Target, a DUF424 family protein from a Candidatus Aenigmatarchaeota archaeon: MRAQQPNPSDPKKFWCKVYQTKHEVVAAICDEDVLGRTLEDEKFKLTVNRSFYGGLLIGERVALKIMQKVTIGNLMGEHIVEVALRGGFITRENLIFIDGVPHAQFAKLNQR

Starting binder, a nanobody: EVQLVESGGGLVQAGGSLRLSCVASGIRLILNILAWYRQPPGNERDWVATILFGNINYADSVKGRFTVSRDNAKNTLYLQMNSLEPEDTATYYCWDLNNKIWGQGTLVTVSS

Backbone model:
């Protein structure tokens, strides 16, 4: 029996907001369809809040370029996490599942 | 060398207030999923609150009485507890979900 196949006819889009802090450049990226959801596992709630993720809607190519340029990526959603896995920004050990939605954060070392 | 250290616990009478602190070292708390949990004597750890960026979710049992805040310059997460009840007696833990790190805990005892 085959695993479920992806649907290649639907290009995936992502919400992205970039933050410049004193020491970091941070991209908050989530799948288009998870923005605004409250994710709830047994007595634990997390809102995929618009103030953090709700910037510009971008495609995969732009998301990859942003992930290449930033020092921290905060990623929420099945599709953006898969993009980051394929791009080598995270490993499966970085994944956390909240209400079945994968989340990952990568941080690049930039000190000498 | 990643550590979270809670403080501010103690003995307080019902109706009183305490402010707990969670100081982090070896990690950057900015933009992480952070939470407070508590473990009443003889019971499992219970979720209290979660913060991501500026969005906070609370357990129903503490809404309106507890407030979470974060000071990024001090790398510190706070829990302001007001209108304390004997049922709030527990060891309080901070949790960084992205790094999977617990603090050692700080005991709060609320007497009647």
């Amino acid at each position: 029996m085959r695993a479920q196949q992806p649907n290649p006819s639907d290009p995936k889009k992502f919400w992205c907001k970039v933050y410049q802090t004193k020491h970091e450049v941070v991209a908050a990226i989530c799948d288009e369809d998870v923005l605004g959801r409250t994710l709830e596992d047994e007595k634990f709630k997390l809102t995929v809040n618009r103030s953090f993720y709700g910037g510009l809607l971008i495609g995969e190519r732009v998301a990859l370029k942003i992930m290449q340029k930033v020092t921290i990526g905060n990623l929420m959603g099945e599709h953006i996490v898969e993009v980051a896995l394929r791009g080598g920004f995270i490993t499966r050990e970085n994944l956390i599942f909240i209400d079945g939605v994968p989340h990952a954060q990568f941080a690049k070392l930039n000190q000498r | 060398e990643v550590q979270l250290v809670e403080s501010g616990g103690g003995l307080v009478q019902a109706g009183g207030s305490l402010r707990l602190s969670c100081v982090a070292s070896g990690i950057r708390l900015i933009l992480n999923i952070l939470a407070w949990y508590r473990q009443p004597p003889g019971n499992e750890r219970d979720w209290v609150a979660t913060i991501l960026f500026g969005n906070i979710n609370y357990a129903d049992s503490v809404k309106g009485r507890f407030t979470v805040s974060r000071d990024n310059a001090k790398n510190t997460l706070y829990l302001q507890m007001n209108s304390l009840e004997p049922e709030d007696t527990a060891t309080y833990y901070c949790w960084d979900l992205n790094n999977k790190i617990w603090g050692q805990g700080t005991l709060v005892t609320v007497s009647s």

Numbering is sequential along each chain, with no antibody scheme applied. The site combines strands, loops and a helix. The binder's CDR2 and framework Trp47 lie along the target's Lys43 to Asn49, with CDR2 also reaching target Tyr19 and Phe52. CDR1 meets target Glu24, Val26, Leu46, His103 and Gln105, while CDR3 meets target Phe44, Ile96 and His103.

Every structure and binding outcome here is computed, and nothing has been measured. Each mutant is compared with the parent, the best design so far.

## Mutant 1

T50V and N57Q edit CDR2, and L97F edits CDR3. Thr50 hydrogen-bonds to the target's Lys45 backbone, Asn57 bonds to target Thr47, and Leu97 rests against target Phe44 and Ile96.

Predicted affinity falls sharply, and no reliable pose emerges. Valine lacks threonine's hydroxyl, which may matter along this strand, but the three edits cannot be separated.

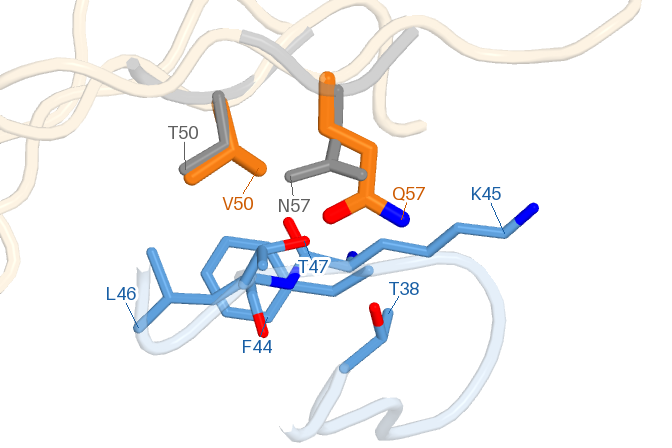
N57Q and T50V overlaid on the parent's pose near target Phe44 to Thr47, with old side chains gray, new ones orange and target residues blue. Here and below, any dashes link polar atoms that lie close in one sampled model; a bond that most other predictions lack is treated as absent in the text.

## Mutant 2

I30L and L31Y edit CDR1, and G54Y edits CDR2. Of the old residues, only Leu31 keeps in contact, with target Val26.

The mutant is predicted to bind better and becomes the parent. Tyr31 spreads over target Tyr19, Thr21, Val26 and Phe52, and its backbone bonds to Asn74. Leu30 and Tyr54 find no lasting partner, so the ring's wider coverage at 31 is a plausible, though untested, explanation.

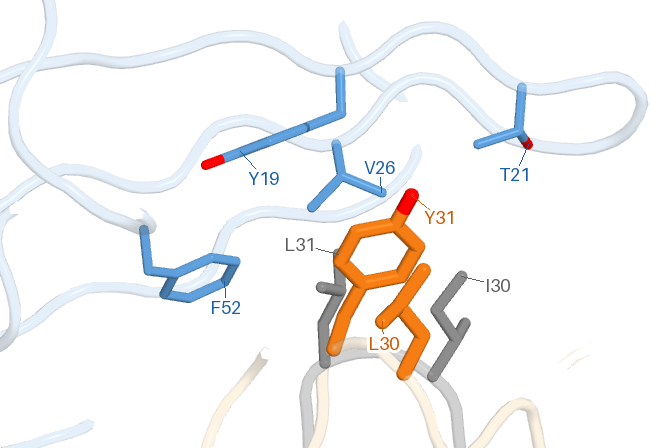
L31Y and I30L with target Tyr19, Thr21, Val26 and Phe52.

## Mutant 3

L97R and K100G both edit CDR3. Leu97 touches target Phe44 and Ile96, and Lys100 also leans on Ile96.

This pair comes out behind in the prediction. Arg97 forms a salt bridge with target Asp41, bonds to the Phe97 backbone and lies against Phe44, Ile96 and Ile98. Gly100 touches nothing consistently. The new polar contacts may not repay the cost of partly burying a charge.

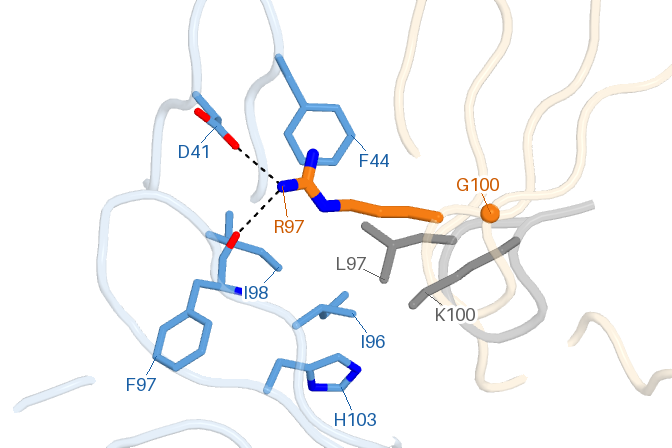
L97R and K100G with target Asp41, Phe44 and Ile96 to Ile98.

## Mutant 4

L97R now comes alone, replacing the leucine beside target Phe44 and Ile96.

The edit is predicted to be harmful. Arg97 again reaches target Asp41, Phe44 and the Phe97 backbone, but neither it nor binder Lys100 touches Ile96. In this parent, leucine's nonpolar contact seems worth more than the salt bridge.

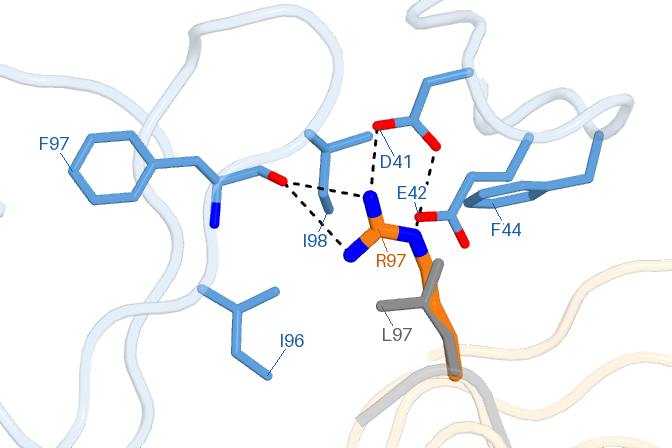
L97R, with the old binder overlaid on the new pose, near target Asp41, Phe44 and Ile96.

## Mutant 5

Y31V edits CDR1, while T50E and N55L edit CDR2. Tyr31 covers the target's Tyr19 patch, Thr50 bonds to its Lys45 backbone, and Asn55 sits against its Thr47 and Asn49.

The mutant is predicted to bind far worse, with no trustworthy pose. A lost ring, a charge against the strand and a lost amide could each contribute.

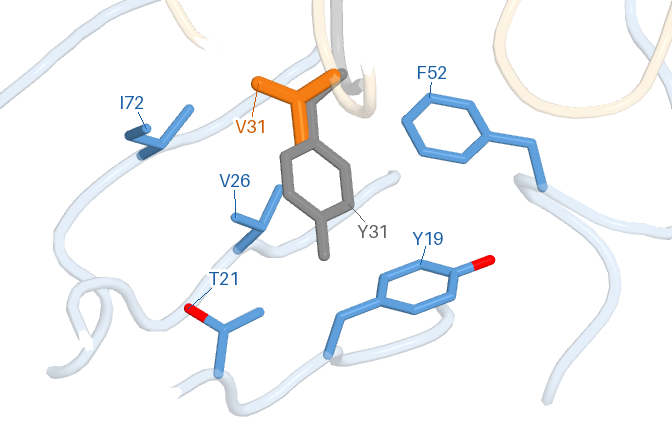
Y31V overlaid on the parent's pose near target Tyr19, Thr21, Val26 and Phe52.

## Mutant 6

Y31D accompanies L97R. Tyr31 contacts target Tyr19, Thr21, Val26, Phe52 and Asn74, while Leu97 contacts target Phe44 and Ile96.

Predicted affinity rises, and both edits carry forward. The pose shifts: Asp31 and the Leu30 backbone bond to target Gln105, and binder Leu52 leaves target Asn49 and Phe52 for His103. Arg97 bridges to target Asp41 as before. Since L97R alone was unfavorable, Y31D makes the difference, perhaps by allowing a placement that suits arginine. Y31D is not tested alone.

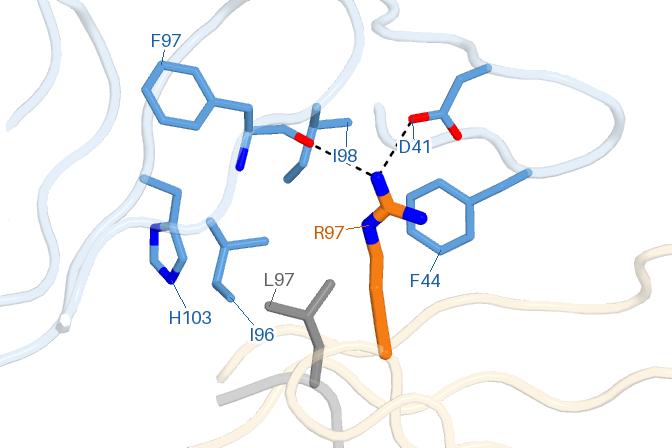
L97R with target Asp41, Phe44, Phe97 and His103.

## Mutant 7

D31L, Y54G and R97Q touch all three CDRs. Asp31 bonds to target Gln105, Tyr54 now rests on target Tyr19 and Phe52, and Arg97 pairs with target Asp41.

The mutant comes out far behind in the prediction. Leu31 only grazes target Gln105, Gln97 scarcely reaches Phe44, and Gly54 has no stable contact. Weakening three anchors together probably explains the size of the drop.

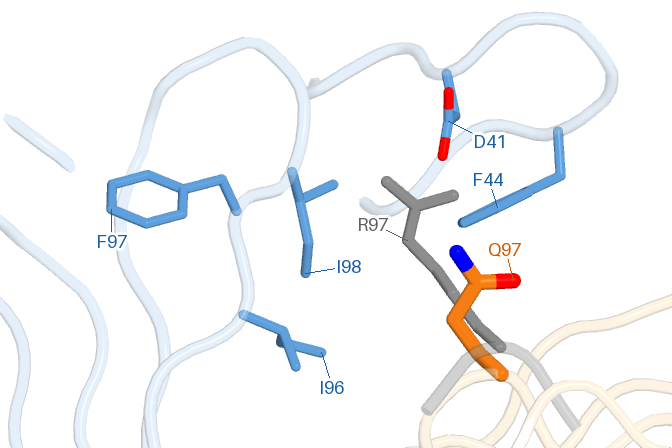
R97Q with target Asp41, Phe44 and Ile96 to Ile98.

## Mutant 8

L52I and N57D edit CDR2, and N98Q edits CDR3. Leu52 touches target Leu46 and His103; Asn57 touches target Leu46 and bonds to Thr47 and Asn49; Asn98 touches target Ile96.

Predicted affinity drops steeply. Ile52 and Gln98 keep the same partners, while Asp57 holds target Thr47 but loses Leu46 and Asn49. Aspartate lacks the amide's hydrogen-bond donor, a possible cause, although these modest contact changes do not fully explain the result.

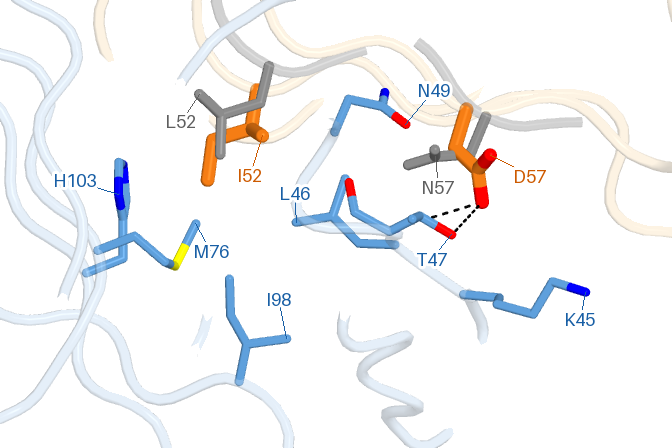
L52I and N57D with target Leu46, Thr47, Asn49 and His103.

## Mutant 9

D31N in CDR1 joins I56N in CDR2. Asp31 bonds to target Gln105, and the Ile56 backbone bonds to target Asn49.

Together they are predicted to be very harmful. Asn31 keeps its bond and adds target Ile72, but Asn56 only brushes Asn49. Binder Asn57 also loses its Asn49 bond, and Leu30 its Gln105 bond. A loosened CDR2 may be responsible, though the lost charge at 31 could matter too.

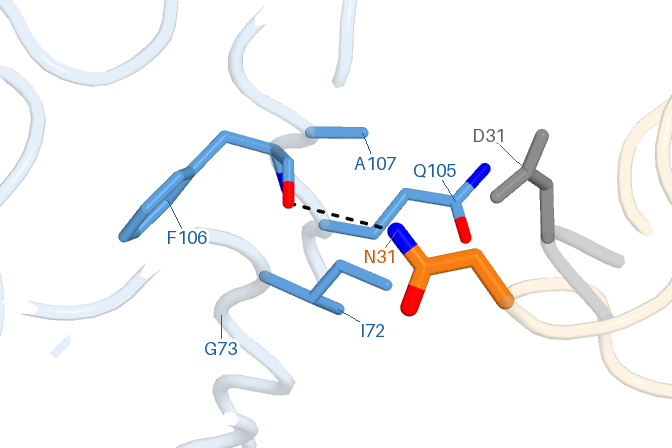
D31N with target Ile72, Gln105 and Ala107.

## Mutant 10

D31M alone replaces the CDR1 aspartate bonded to target Gln105.

The mutant is predicted to bind worse. Met31 lies against target Ile72, Gln105 and Ala107 and bonds to Gln105 through its backbone, while binder Leu30 loses its own bond there. The added nonpolar contact apparently does not make up for the arrangement that aspartate supports.

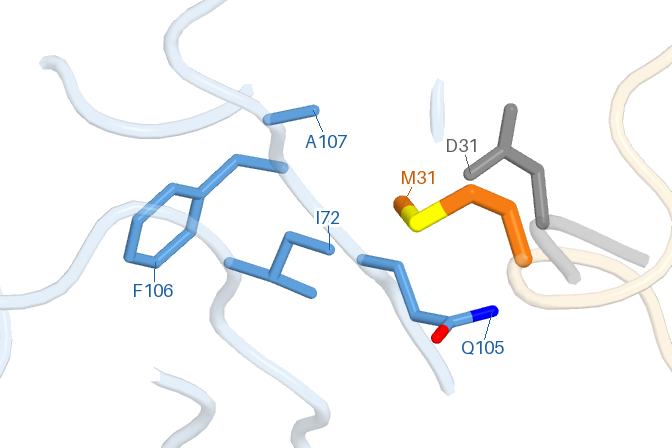
D31M with target Ile72, Gln105, Phe106 and Ala107.

## Mutant 11

N55G edits CDR2 and W95I edits CDR3. Asn55 bonds to the backbone of target Thr47 and Asn49 and touches Phe52, while Trp95 rests on target Phe44.

Predicted affinity falls a long way, and the pose becomes uncertain. Removing an amide and an aromatic ring could weaken both ends of the strand contact.

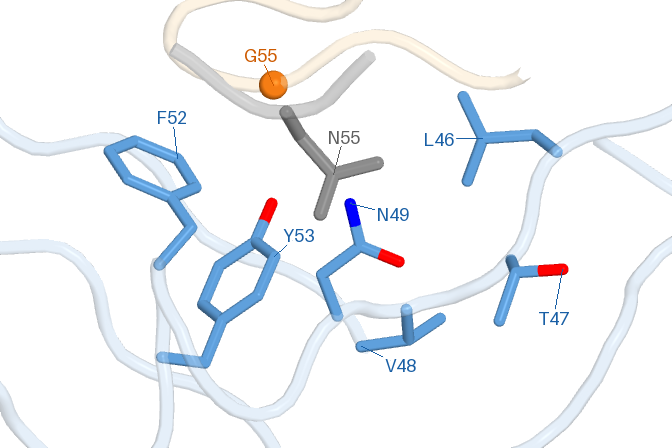
N55G overlaid on the parent's pose near target Thr47, Asn49 and Phe52.

## Mutant 12

K100G comes alone, removing a CDR3 lysine that has no persistent target contact in this parent.

The edit is predicted to be helpful and enters the parent. Gly100 has no steady partner either, so contacts do not explain the gain. A change in loop flexibility or charge is possible.

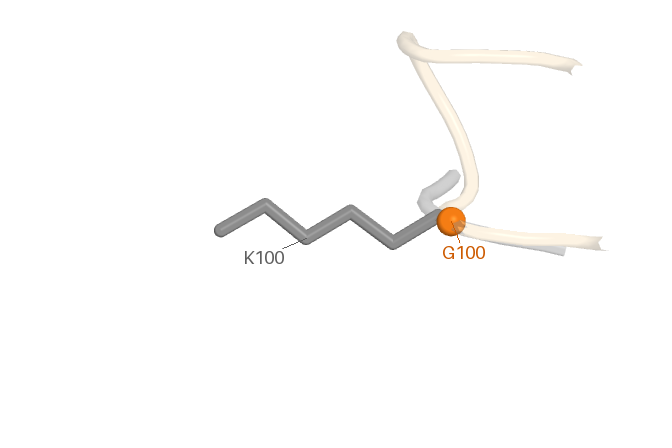
K100G, with no target residue near enough to be drawn.

## Mutant 13

I33N, L52M and R97N edit CDR1, CDR2 and CDR3 respectively. Ile33 touches target Phe44 and His103, Leu52 touches target Leu46 and His103, and Arg97 pairs with target Asp41.

The combination comes out behind in the prediction. Asn33 bonds to target His103 and Met52 adds Phe52 and Tyr53, but Asn97 keeps only Phe44. Framework Glu44 and Asp46 also lose their salt bridges to target Lys43. The missing charge pairs may outweigh the additions.

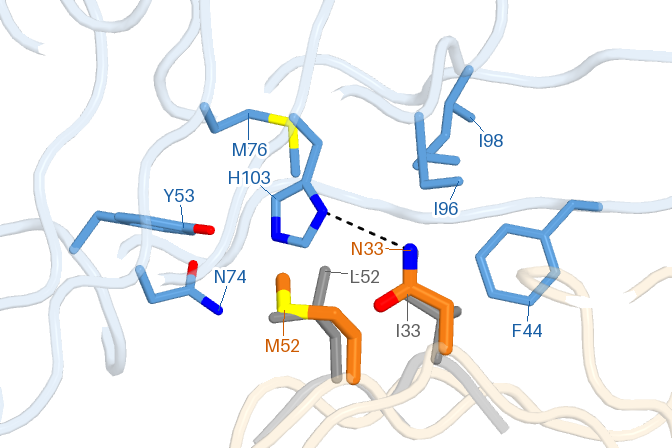
L52M and I33N with target Phe44, Tyr53 and His103.

## Mutant 14

L30F edits CDR1 and N57E edits CDR2. The Leu30 backbone bonds to target Gln105, and Asn57 bonds to target Thr47 and Asn49.

The mutant is predicted to bind much worse. Phe30 meets target Val26 instead. Glu57 retains a bond to target Thr47 but loses those to its backbone and to Asn49. Binder Tyr37 and Glu44 also release target Lys43, suggesting that one or both larger side chains disturb the alignment.

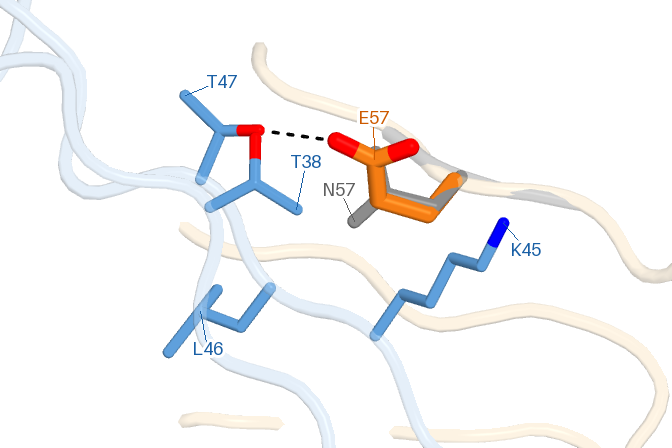
N57E, with the old binder overlaid on the new pose, near target Lys45, Leu46 and Thr47.

## Mutant 15

Y54F removes the hydroxyl from the CDR2 ring lying on target Tyr19 and Phe52.

Predicted affinity is essentially unchanged, and the parent keeps tyrosine. Phe54 retains both partners and adds target Thr21, so the hydroxyl appears dispensable.

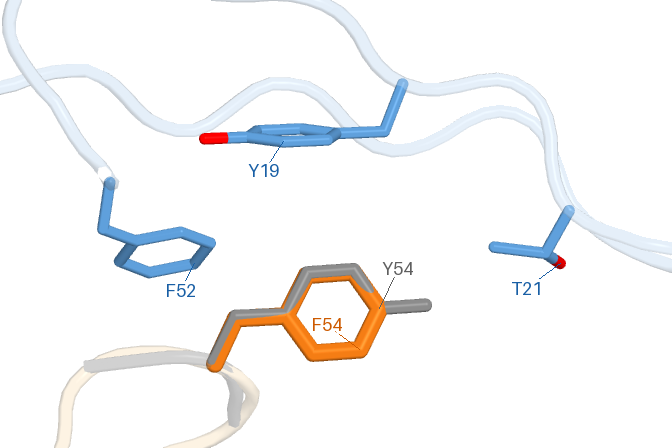
Y54F with target Tyr19, Thr21 and Phe52.

## Mutant 16

Y54S and N55Y edit CDR2, and R97Y edits CDR3. Tyr54 covers target Tyr19 and Phe52, Asn55 bonds to the target backbone at Thr47 and Asn49, and Arg97 pairs with target Asp41.

Predicted affinity falls heavily, leaving no dependable pose. The mutant gives up a ring, an amide and a positive charge, and any of these losses may contribute.

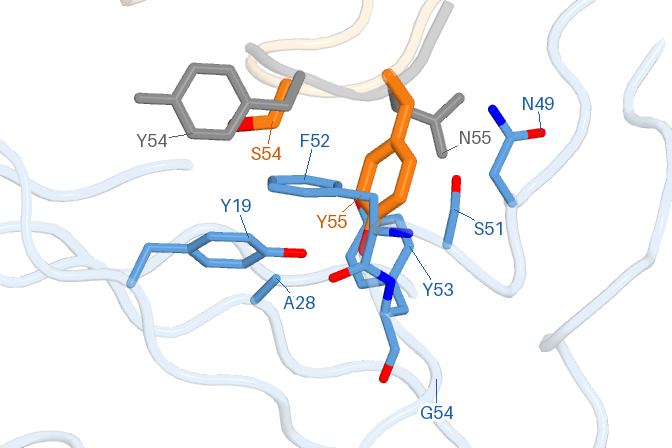
N55Y and Y54S overlaid on the parent's pose near target Tyr19, Asn49 and Phe52.

## What the target favors

Mutant 12 is the best design, carrying I30L, L31D, G54Y, L97R and K100G. It is predicted to bind far better than the start, with a confidently modelled interface.

Final sequence: EVQLVESGGGLVQAGGSLRLSCVASGIRLLDNILAWYRQPPGNERDWVATILFYNINYADSVKGRFTVSRDNAKNTLYLQMNSLEPEDTATYYCWDRNNGIWGQGTLVTVSS

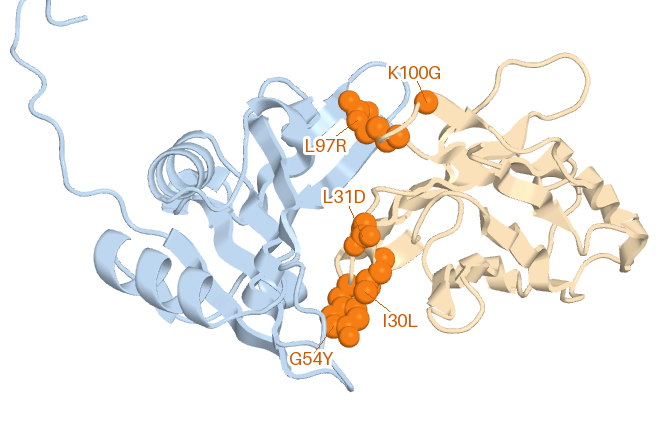
The final complex, with the target pale blue, the binder pale orange and side chains that differ from the start as orange spheres.

The predictions favor small polar side chains along target Lys45 to Asn49: binder Thr50, Asn55 and Asn57, supported by the Ile56 backbone. Every mutant altering these comes out far behind, though always with other edits present.

Nonpolar contacts flank those bonds. Binder Ile33, Trp47 and Trp95 meet target Phe44, Leu52 meets target Leu46 and His103, and Phe53 meets target Val26 and Phe52. At binder position 54, either tyrosine or phenylalanine suits target Tyr19 and Phe52.

At the edges, the predictions favor binder Asp31 facing target Gln105, together with Arg97 facing target Asp41. Framework Glu44 and Asp46 pair with target Lys43, and glycine is preferred over lysine at binder position 100 in this setting.

The predictions argue against methionine replacing Asp31, against Arg97 alongside Tyr31 and, less certainly, against acids at binder positions 50 and 57. Extra contacts alone are a poor guide to predicted affinity, especially when they displace existing bonds.